Substitutions in a minibinder against an IST1-like protein

The binder covers a mostly helical surface on an IST1-like protein from Saliceae. Lysines and arginines run along this surface, interspersed with alanine, methionine and leucine, and a second helical stretch lies alongside. The binder has 63 residues and meets the site with an N-terminal loop and two helices joined by an aspartate-rich loop.

Target sequence: MTASSVVTSHTKKFMKLTISIFCPRFNSSKCKTAAKMAVARIKLLRNKREAVMRQMRRDIALLLQSGQDATARIRVEHVIREQNVLAANEFIELFCELVVSRLSIIAKRRECPADLKEGIASLIFASPRCSEIPELVALRKIFEKKYGKDFVSAATDLRPNSGVNRMLIDKLSVRTPSHEGNCQRTSD

Starting binder: MFPSFFFLSLEEYEELFEEIERLLAEYKRDDDDDDDDDEELLELFRRFLEDLEEELEEFKRRR

In silico complex, binder last:
Amino acid sequence: MTASSVVTSHTKKFMKLTISIFCPRFNSSKCKTAAKMAVARIKLLRNKREAVMRQMRRDIALLLQSGQDATARIRVEHVIREQNVLAANEFIELFCELVVSRLSIIAKRRECPADLKEGIASLIFASPRCSEIPELVALRKIFEKKYGKDFVSAATDLRPNSGVNRMLIDKLSVRTPSHEGNCQRTSD
Amino acid sequence: MFPSFFFLSLEEYEELFEEIERLLAEYKRDDDDDDDDDEELLELFRRFLEDLEEELEEFKRRR
């Protein structure tokens, strides 16, 4: 590993191309990048959302002070929905970090490692449900290329034994349309 | 009128800019990907940096 190595980037590129023709379809570099970008995005979204929620809480305090309890209660429901999004994003962040820490294991194994199935399936499940984190779409495509369309559809559709984290399901299922009574954001 | 609502300090915004730029540089250096996938991820970098700059400008405006 000398700095004077005559091995050029040209030679490294050729060897990588040859290996990709004969090896599993997993781009570890792209997966790392997409996962780290998702984490950075979540930090940015958390900062913005927490600022908005602090302002909502202040507004709620003023409504209560003026005796507008019913209006304040509606606003509290909105804050709770925002807290659920924050909680969901925290799970997604942890699973992205898990994937980054285990990239070599993912790359080596043809099958999804059992101890990573929850994290990977959860990221796939979140992808169509978290449009504010577009980096998850890139991750879903990477895992589809690695594990196949059936693996992805099982997680997306919550088929039996998909492995998706139950807490994440709970935090994201508040968005179902058939129980519209909790949809408080329409007045924003 | 606007107290410090933001969770991130100016220093933390700068660290996030640096992290994203480092990730982009690492990706371009280690590019062994299929051609069609490169454009998608590069577009995500561009979009993220735009979003980050907008948040930083909003942060500065509130100070």
């Amino acid at each position: 590993m000398t700095a004077s190595s005559v091995v050029t980037s040209h030679t490294k590129k050729f060897m990588k191309l040859t290996i990709s023709i004969f090896c599993p379809r997993f781009n570890s570099s792209k997966c790392k990048t997409a996962a780290k970008m998702a984490v950075a995005r979540i930090k940015l979204l958390r900062n913005k959302r927490e600022a908005v929620m602090r302002q909502m809480r202040r507004d709620i305090a003023l409504l209560l002070q003026s005796g507008q309890d019913a209006t304040a209660r509606i606003r509290v429901e909105h804050v709770i929905r925002e807290q659920n999004v924050l909680a969901a994003n925290e799970f997604i962040e942890l699973f992205c970090e898990l994937v980054v820490s285990r990239l070599s294991i993912i790359a080596k194994r043809r099958e999804c490692p059992a101890d990573l199935k929850e994290g990977i399936a959860s990221l796939i499940f979140a992808s169509p449900r978290c449009s504010e984190i577009p980096e998850l779409v890139a991750l879903r495509k990477i895992f589809e290329k690695k594990y196949g369309k059936d693996f992805v559809s099982a997680a997306t559709d919550l088929r039996p034994n998909s492995g998706v984290n139950r807490m994440l399901i709970d935090k994201l299922s508040v968005r179902t349309p058939s129980h519209e009574g909790n949809c408080q954001r329409t007045s924003d | 009128m606007f107290p410090s609502f933001f969770f991130l300090s100016l220093e933390e915004y700068e660290e996030l800019f640096e992290e994203i730029e480092r990730l982009l540089a690492e990706y371009k250096r280690d590019d062994d990907d299929d051609d069609d996938d490169d454009e998608e991820l590069l577009e995500l970098f561009r979009r993220f940096l735009e979003d980050l700059e907008e948040e930083l400008e909003e942060f500065k405006r509130r100070r």

Every structure and outcome here is computed, and none has been measured. Each step makes two substitutions in the parent sequence, meaning the best design up to that point.

Step 1. Q: What follows from Leu23→Met/Leu52→Val, one substitution in each binder helix?
A: The pair is predicted to impair binding severely. In the parent sequence, Leu23 rests against target Lys36 and Leu52 against target Leu44. The variant cannot be placed reliably, so its contacts are unknown. Valine has less reach than leucine and methionine is more flexible, so either could loosen the fit. Neither is kept.

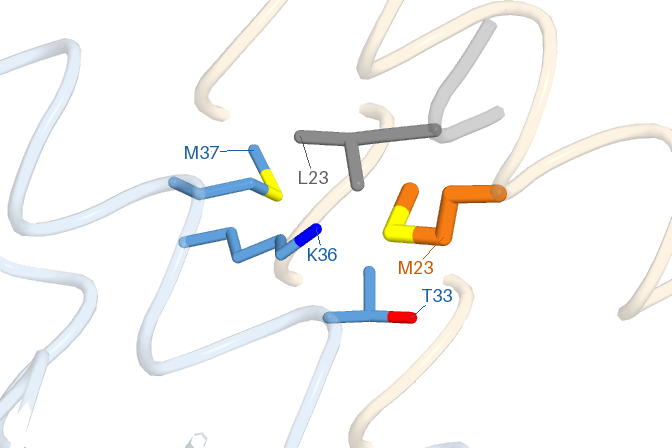
Leu23→Met is overlaid near target Thr33, Lys36 and Met37, with the old side chain gray, the new one orange and target residues blue. Throughout, dashed lines are the polar contacts of just the one model drawn; the description keeps to bonds found in a majority of the models.

Step 2. Q: How does the binder fare with Glu26→Gln/Leu41→Gln, in the first and second helices respectively?
A: It is much less likely to bind, by the model, and the parent sequence stays. Glu26 originally forms a salt bridge with target Lys32, while Leu41 lies against target Thr33 and Ala34. The glutamines remove a charge at one site and add polarity at the other. With no dependable structure for the variant, the loss cannot be assigned to either.

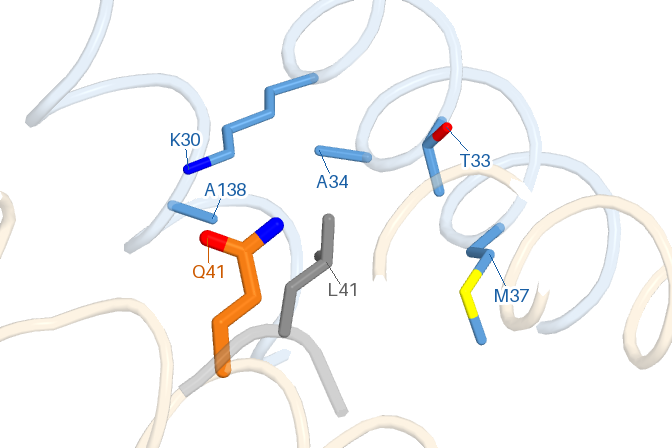
Leu41→Gln is shown among target Lys30, Thr33, Ala34, Met37 and Ala138.

Step 3. Q: What is the effect of Asp33→Asn/Arg47→Ile, in the connecting loop and second helix?
A: Predicted binding is improved, and both substitutions are carried forward. Asp33 hydrogen-bonds to target Asn27, whereas Asn33 bonds to both Asn27 and Ser29, perhaps because an amide can donate as well as accept. Arg47 only grazes target Arg41 and Pro134, and Ile47 just brushes Arg41. Removing a positive charge near that arginine may also help.

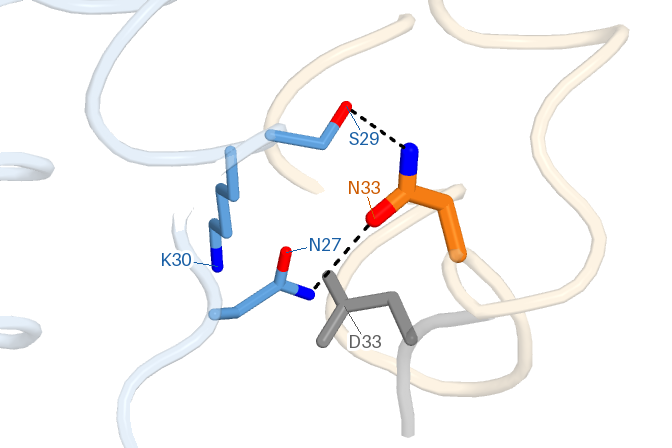
An overlay shows Asp33→Asn beside target Asn27, Ser29 and Lys30.

Step 4. Q: What happens with Leu23→Phe/Glu55→Arg, in the first helix and toward the end of the second?
A: Predicted binding is sharply reduced, so the pair is dropped. Leu23 contacts target Lys36, and Glu55 lies along target Leu44 and Lys48, forming a salt bridge with the lysine. No trustworthy complex emerges for the variant. Arginine may be repelled by Lys48, and the phenylalanine ring may crowd the target helix.

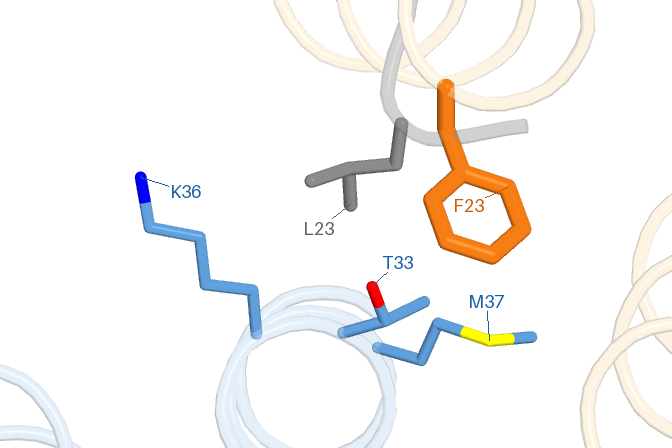
Leu23→Phe appears in overlay with target Thr33, Lys36 and Met37.

Step 5. Q: What does Phe7→Tyr/Leu23→Ile do in the N-terminal loop and first helix?
A: Predicted binding is essentially unchanged, and the parent sequence is retained. The ring at position 7 trades target Glu50 for Lys48. Ile23 keeps leucine's contact with target Lys36 and adds Thr33 and Met37, while binder Glu26 gains a salt bridge to Lys36. These conservative changes appear tolerated, although the added contacts bring no evident benefit.

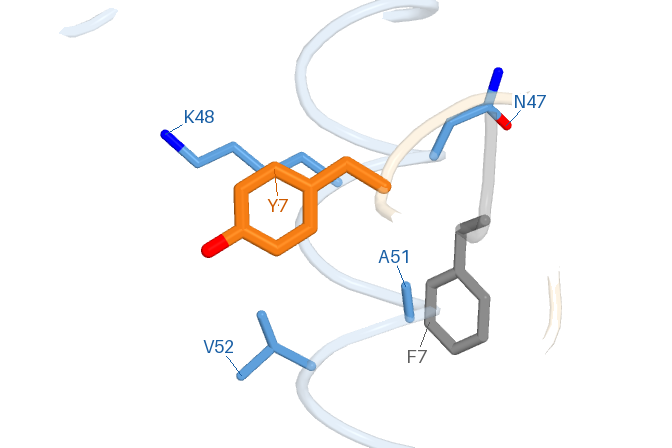
Phe7→Tyr is superimposed beside target Asn47, Lys48, Ala51 and Val52.

Step 6. Q: What comes of Glu40→Thr/Leu41→Phe, at neighboring positions in the second helix?
A: The variant is about as likely to bind, by the model, and is not adopted. Glu40's salt bridge to target Lys141 gives way to a glancing touch from threonine. Phe41 keeps leucine's contacts with target Lys30 and Thr33 and also reaches Ala34 and Ala138. The ring's broader packing may offset the lost charge pair.

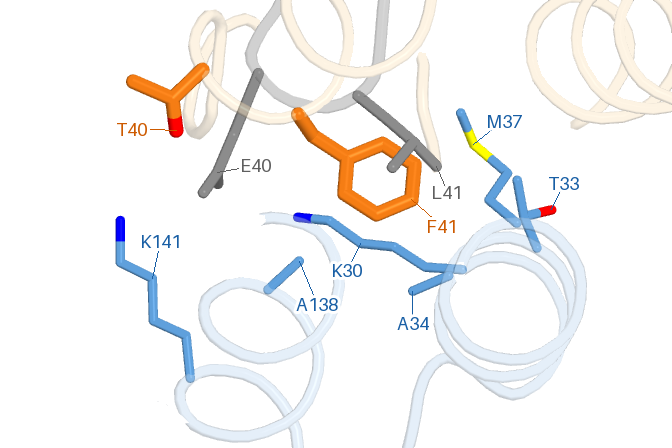
Glu40→Thr/Leu41→Phe is drawn with target Lys30, Thr33, Ala34, Met37, Ala138 and Lys141.

Step 7. Q: How does Leu10→Glu/Leu52→Trp, early in the first helix and late in the second, affect the design?
A: The pair is predicted to improve binding and joins the parent sequence. Position 10 has no lasting contact with the target before or after. Trp52, like the leucine it replaces, sits against target Leu44. Binder Tyr13 and Leu16 now meet that residue too, although Phe45 loses touch with target Thr33 and Met37. Fuller burial of target Leu44 is a plausible explanation, but Glu10 could contribute by suiting an exposed position.

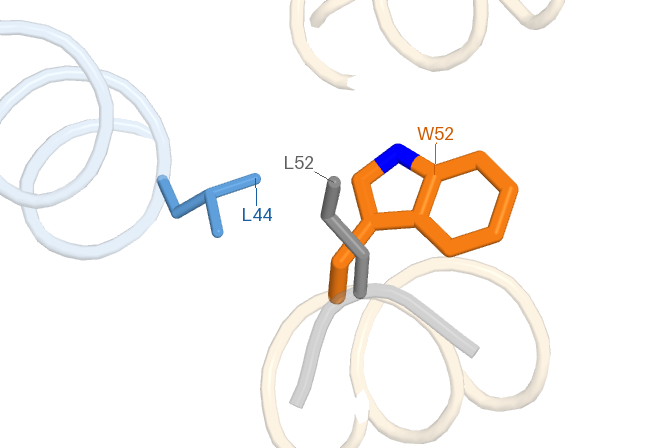
Leu52→Trp is shown next to target Leu44.

Step 8. Q: What results from Glu40→Met/Ile47→Phe, both in the second helix?
A: The model makes binding far less likely, and neither substitution is kept. In this parent sequence, Glu40 forms salt bridges with target Lys30 and Lys141 and touches Ala138, while Ile47 only skims target Arg41. The variant's placement is uncertain. Methionine cannot pair with the lysines, but threonine is tolerated alongside Phe41 in step 6, so charge loss may be only part of the cause.

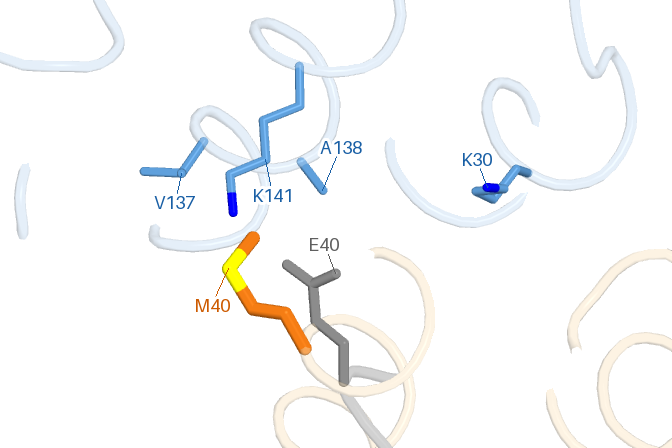
Target Lys30, Val137, Ala138 and Lys141 are drawn around Glu40→Met.

Step 9. Q: What happens with Leu8→Trp/Glu55→Gln, in the N-terminal loop and second helix?
A: Predicted binding is greatly improved, and this becomes the parent sequence. Trp8 preserves Leu8's backbone hydrogen bond to target Asn47 and adds packing against Lys43, Leu44 and Asn47. Where Glu55 leans on target Lys48, Gln55 lies against target Leu44 and hydrogen-bonds to its backbone and to Asn47. Binder Ser4 gains a backbone hydrogen bond to target Arg54, and Phe5 settles onto target Ala51 and Val52. The broad ring and the amide may together anchor this end of the interface.

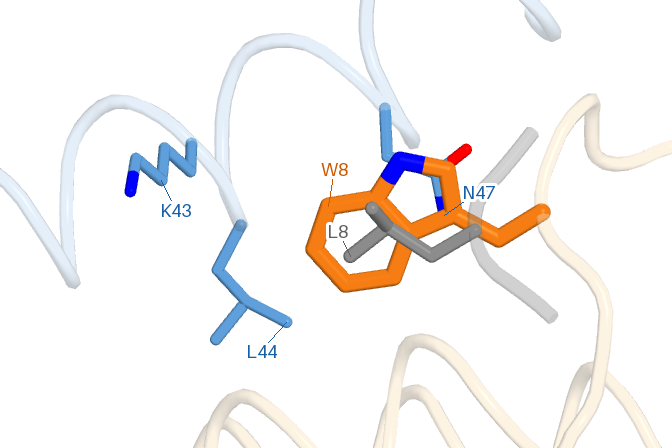
Leu8→Trp is pictured with target Lys43, Leu44 and Asn47.

Step 10. Q: How does the design respond to Leu16→Gln/Tyr27→Leu, both in the first helix?
A: These substitutions are predicted to impair binding markedly and are discarded. Leu16 covers target Ala40 and Leu44, whereas Gln16 finds no stable partner, perhaps because that patch is nonpolar. Leu27 touches target Ser29, Lys30 and Thr33, as tyrosine does. The binder nevertheless shifts, and its Ser4 and Phe5 lose their hold on target Arg54, Ala51 and Val52.

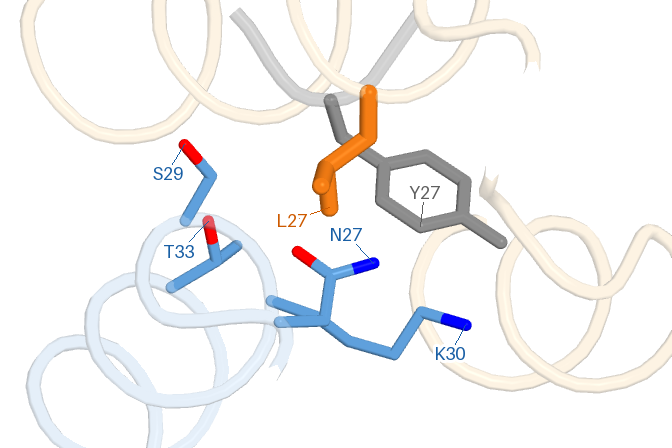
Tyr27→Leu is overlaid near target Asn27, Ser29, Lys30 and Thr33.

Step 11. Q: What is the effect of Leu44→Tyr/Gln55→Val in the binder's second helix?
A: Predicted binding is much reduced, leaving the parent sequence in place. Binder Leu44 nestles against target Met37, Pro134 and Glu135. Tyrosine gives up Met37 but adds hydrogen bonds with target Arg41 and the backbone of Pro134. Val55 scarcely reaches target Leu44 and cannot make glutamine's side-chain hydrogen bonds. The contacts gained by binder Ser4 and Phe5 also disappear, and these losses seem to outweigh the new bonds.

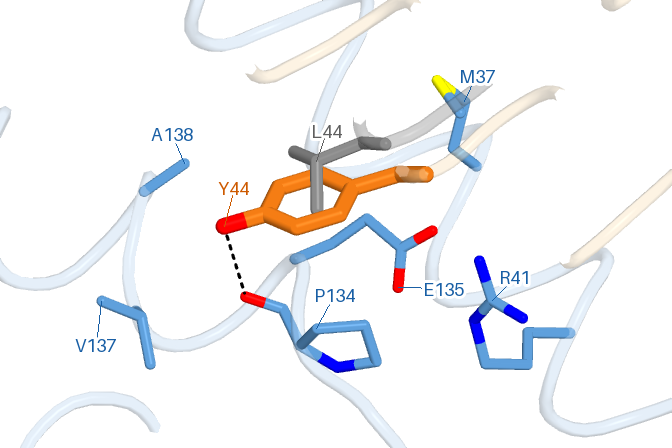
Binder Leu44→Tyr is shown with target Met37, Arg41, Pro134 and Glu135.

Step 12. Q: What follows from Asp31→Asn/Leu41→Gln, in the connecting loop and second helix?
A: Predicted binding is about the same, and the pair is not carried forward. Asp31 has no regular partner, but Asn31 hydrogen-bonds to target Asn27 and Ser29 and touches Lys30. Gln41 retains target Thr33 while losing leucine's contacts with Lys30 and Ala34. Leu41→Gln also occurs in step 2, so either Glu26→Gln matters more there, or Asn31 and the altered parent sequence compensate here.

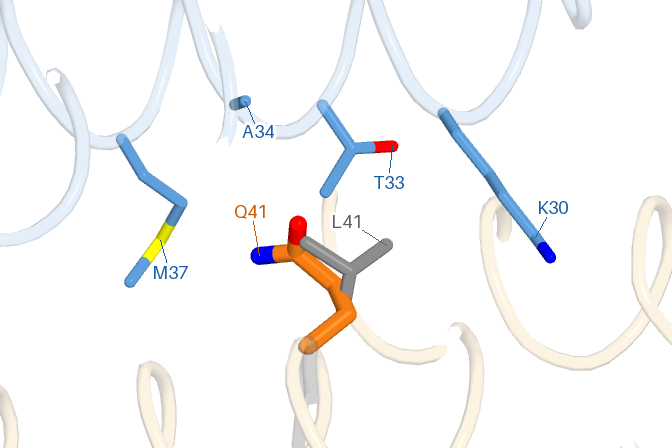
Leu41→Gln appears beside target Lys30, Thr33, Ala34 and Met37.

Step 13. Q: What does Ile20→Met/Leu24→Arg do in the first helix?
A: By the model, binding is roughly as likely as before, so the parent sequence stands. Met20 covers target Met37 and Ala40 just as isoleucine does, and neither residue at position 24 engages the target consistently. One substitution preserves nonpolar character and the other lies outside the contact surface, which probably explains the tolerance.

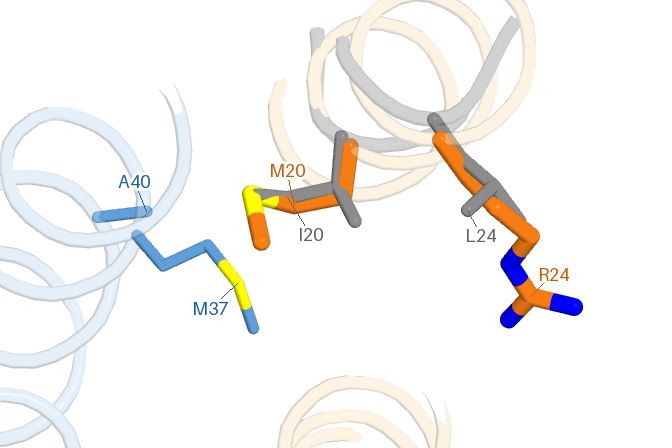
Ile20→Met/Leu24→Arg is drawn with target Met37 and Ala40.

Step 14. Q: How does the binder fare with Glu40→Tyr/Phe45→Leu in its second helix?
A: It is far less likely to bind, by the model, and both substitutions are set aside. Glu40 pairs with target Lys30 and Lys141, and Phe45 rests on target Met37. No reliable arrangement is found for the variant. A bulky neutral ring may fit poorly between the lysines, and leucine may leave a gap beside Met37.

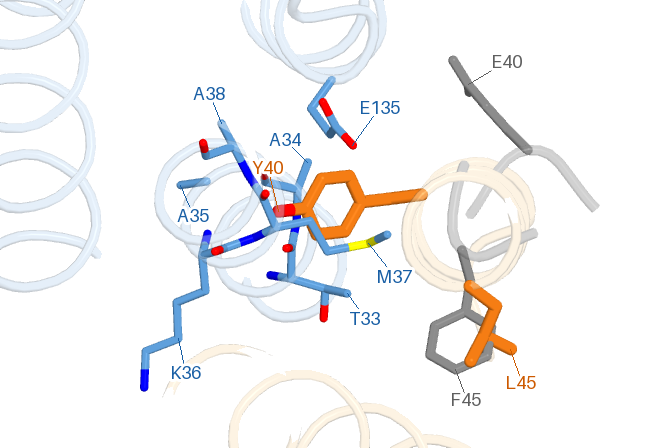
An overlay shows Glu40→Tyr/Phe45→Leu with target Thr33 through Ala38 and Glu135.

Step 15. Q: What comes of Asp37→Lys/Asp51→Glu, well apart along the second helix?
A: The pair is predicted to impair binding substantially and is not kept. Asp37 hydrogen-bonds to target Asn27 and forms a salt bridge with Lys30. Lys37 does neither, plausibly because like charges repel. The longer Glu51 exchanges aspartate's salt bridge to target Arg41 for one to Lys48 and touches target Leu44. Binder Ser4 and Phe5 also release target Arg54, Ala51 and Val52.

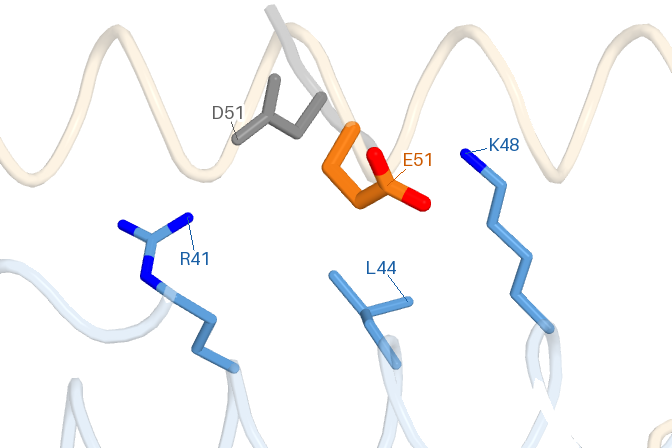
Asp51→Glu is pictured among target Arg41, Leu44 and Lys48.

Step 16. Q: What results from Tyr27→Leu/Glu40→Ala, in the helices on either side of the connecting loop?
A: Predicted binding is greatly reduced, and the parent sequence stays. Leu27 keeps tyrosine's contacts with target Ser29, Lys30 and Thr33, but Ala40 loses glutamate's links to target Lys30, Ala138 and Lys141. The binder moves, shedding contacts from its Ser4, Phe5 and Phe6. Both variants containing Leu27 shift, suggesting that tyrosine helps seat the binder, though that substitution is never tested alone.

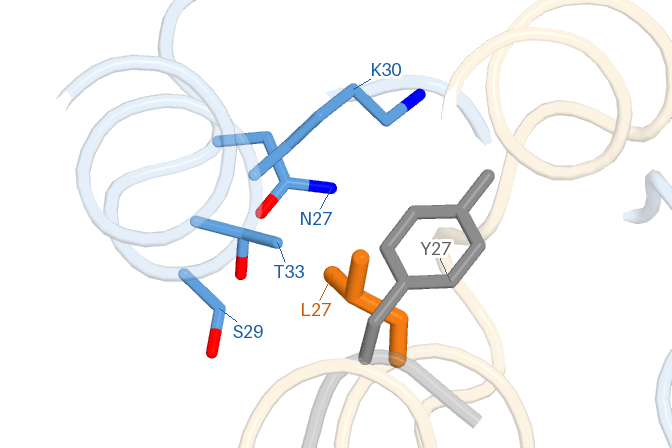
Tyr27→Leu is superimposed beside target Asn27, Ser29, Lys30 and Thr33.

The best design overall comes from step 9 and carries Leu8→Trp/Leu10→Glu/Asp33→Asn/Arg47→Ile/Leu52→Trp/Glu55→Gln. Its predicted binding is much improved over the start, and its interface is modelled with confidence.

Final binder: MFPSFFFWSEEEYEELFEEIERLLAEYKRDDDNDDDDDEELLELFRIFLEDWEEQLEEFKRRR

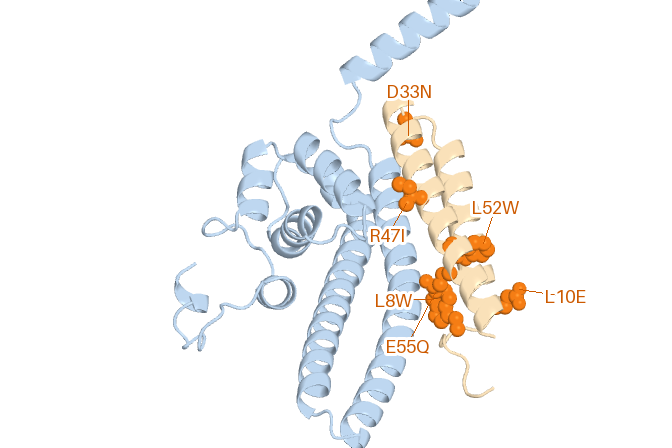
The whole final complex shows the target in pale blue and the binder in pale orange, with side chains that differ from the start as orange spheres.

Because every substitution comes paired, this target's preferences at single positions remain inferences. The predictions favor surrounding target Leu44 with large nonpolar or aromatic side chains, supplied by binder Trp8, Tyr13, Leu16 and Trp52, together with a hydrogen-bonding amide at position 55. They also favor an N-terminal loop whose backbone bonds to target Asn47 and Arg54 while binder Phe5 covers target Ala51 and Val52.

Along the binder's helices, the favored pattern has aliphatic side chains at 20, 23 and 44 and aromatic ones at 27, 45 and 48, with some latitude at 41. Acidic residues at binder positions 26, 37, 40 and 51 meet the target's lysines and Arg41, and an amide at 33 suits target Asn27. The predictions argue against positive charge at binder positions 37 or 55, a polar side chain at 16, smaller residues at 27, 45, 52 or 55, and removing Glu40 without added packing nearby. New contacts elsewhere do not appear to make up for dislodging the N-terminal loop.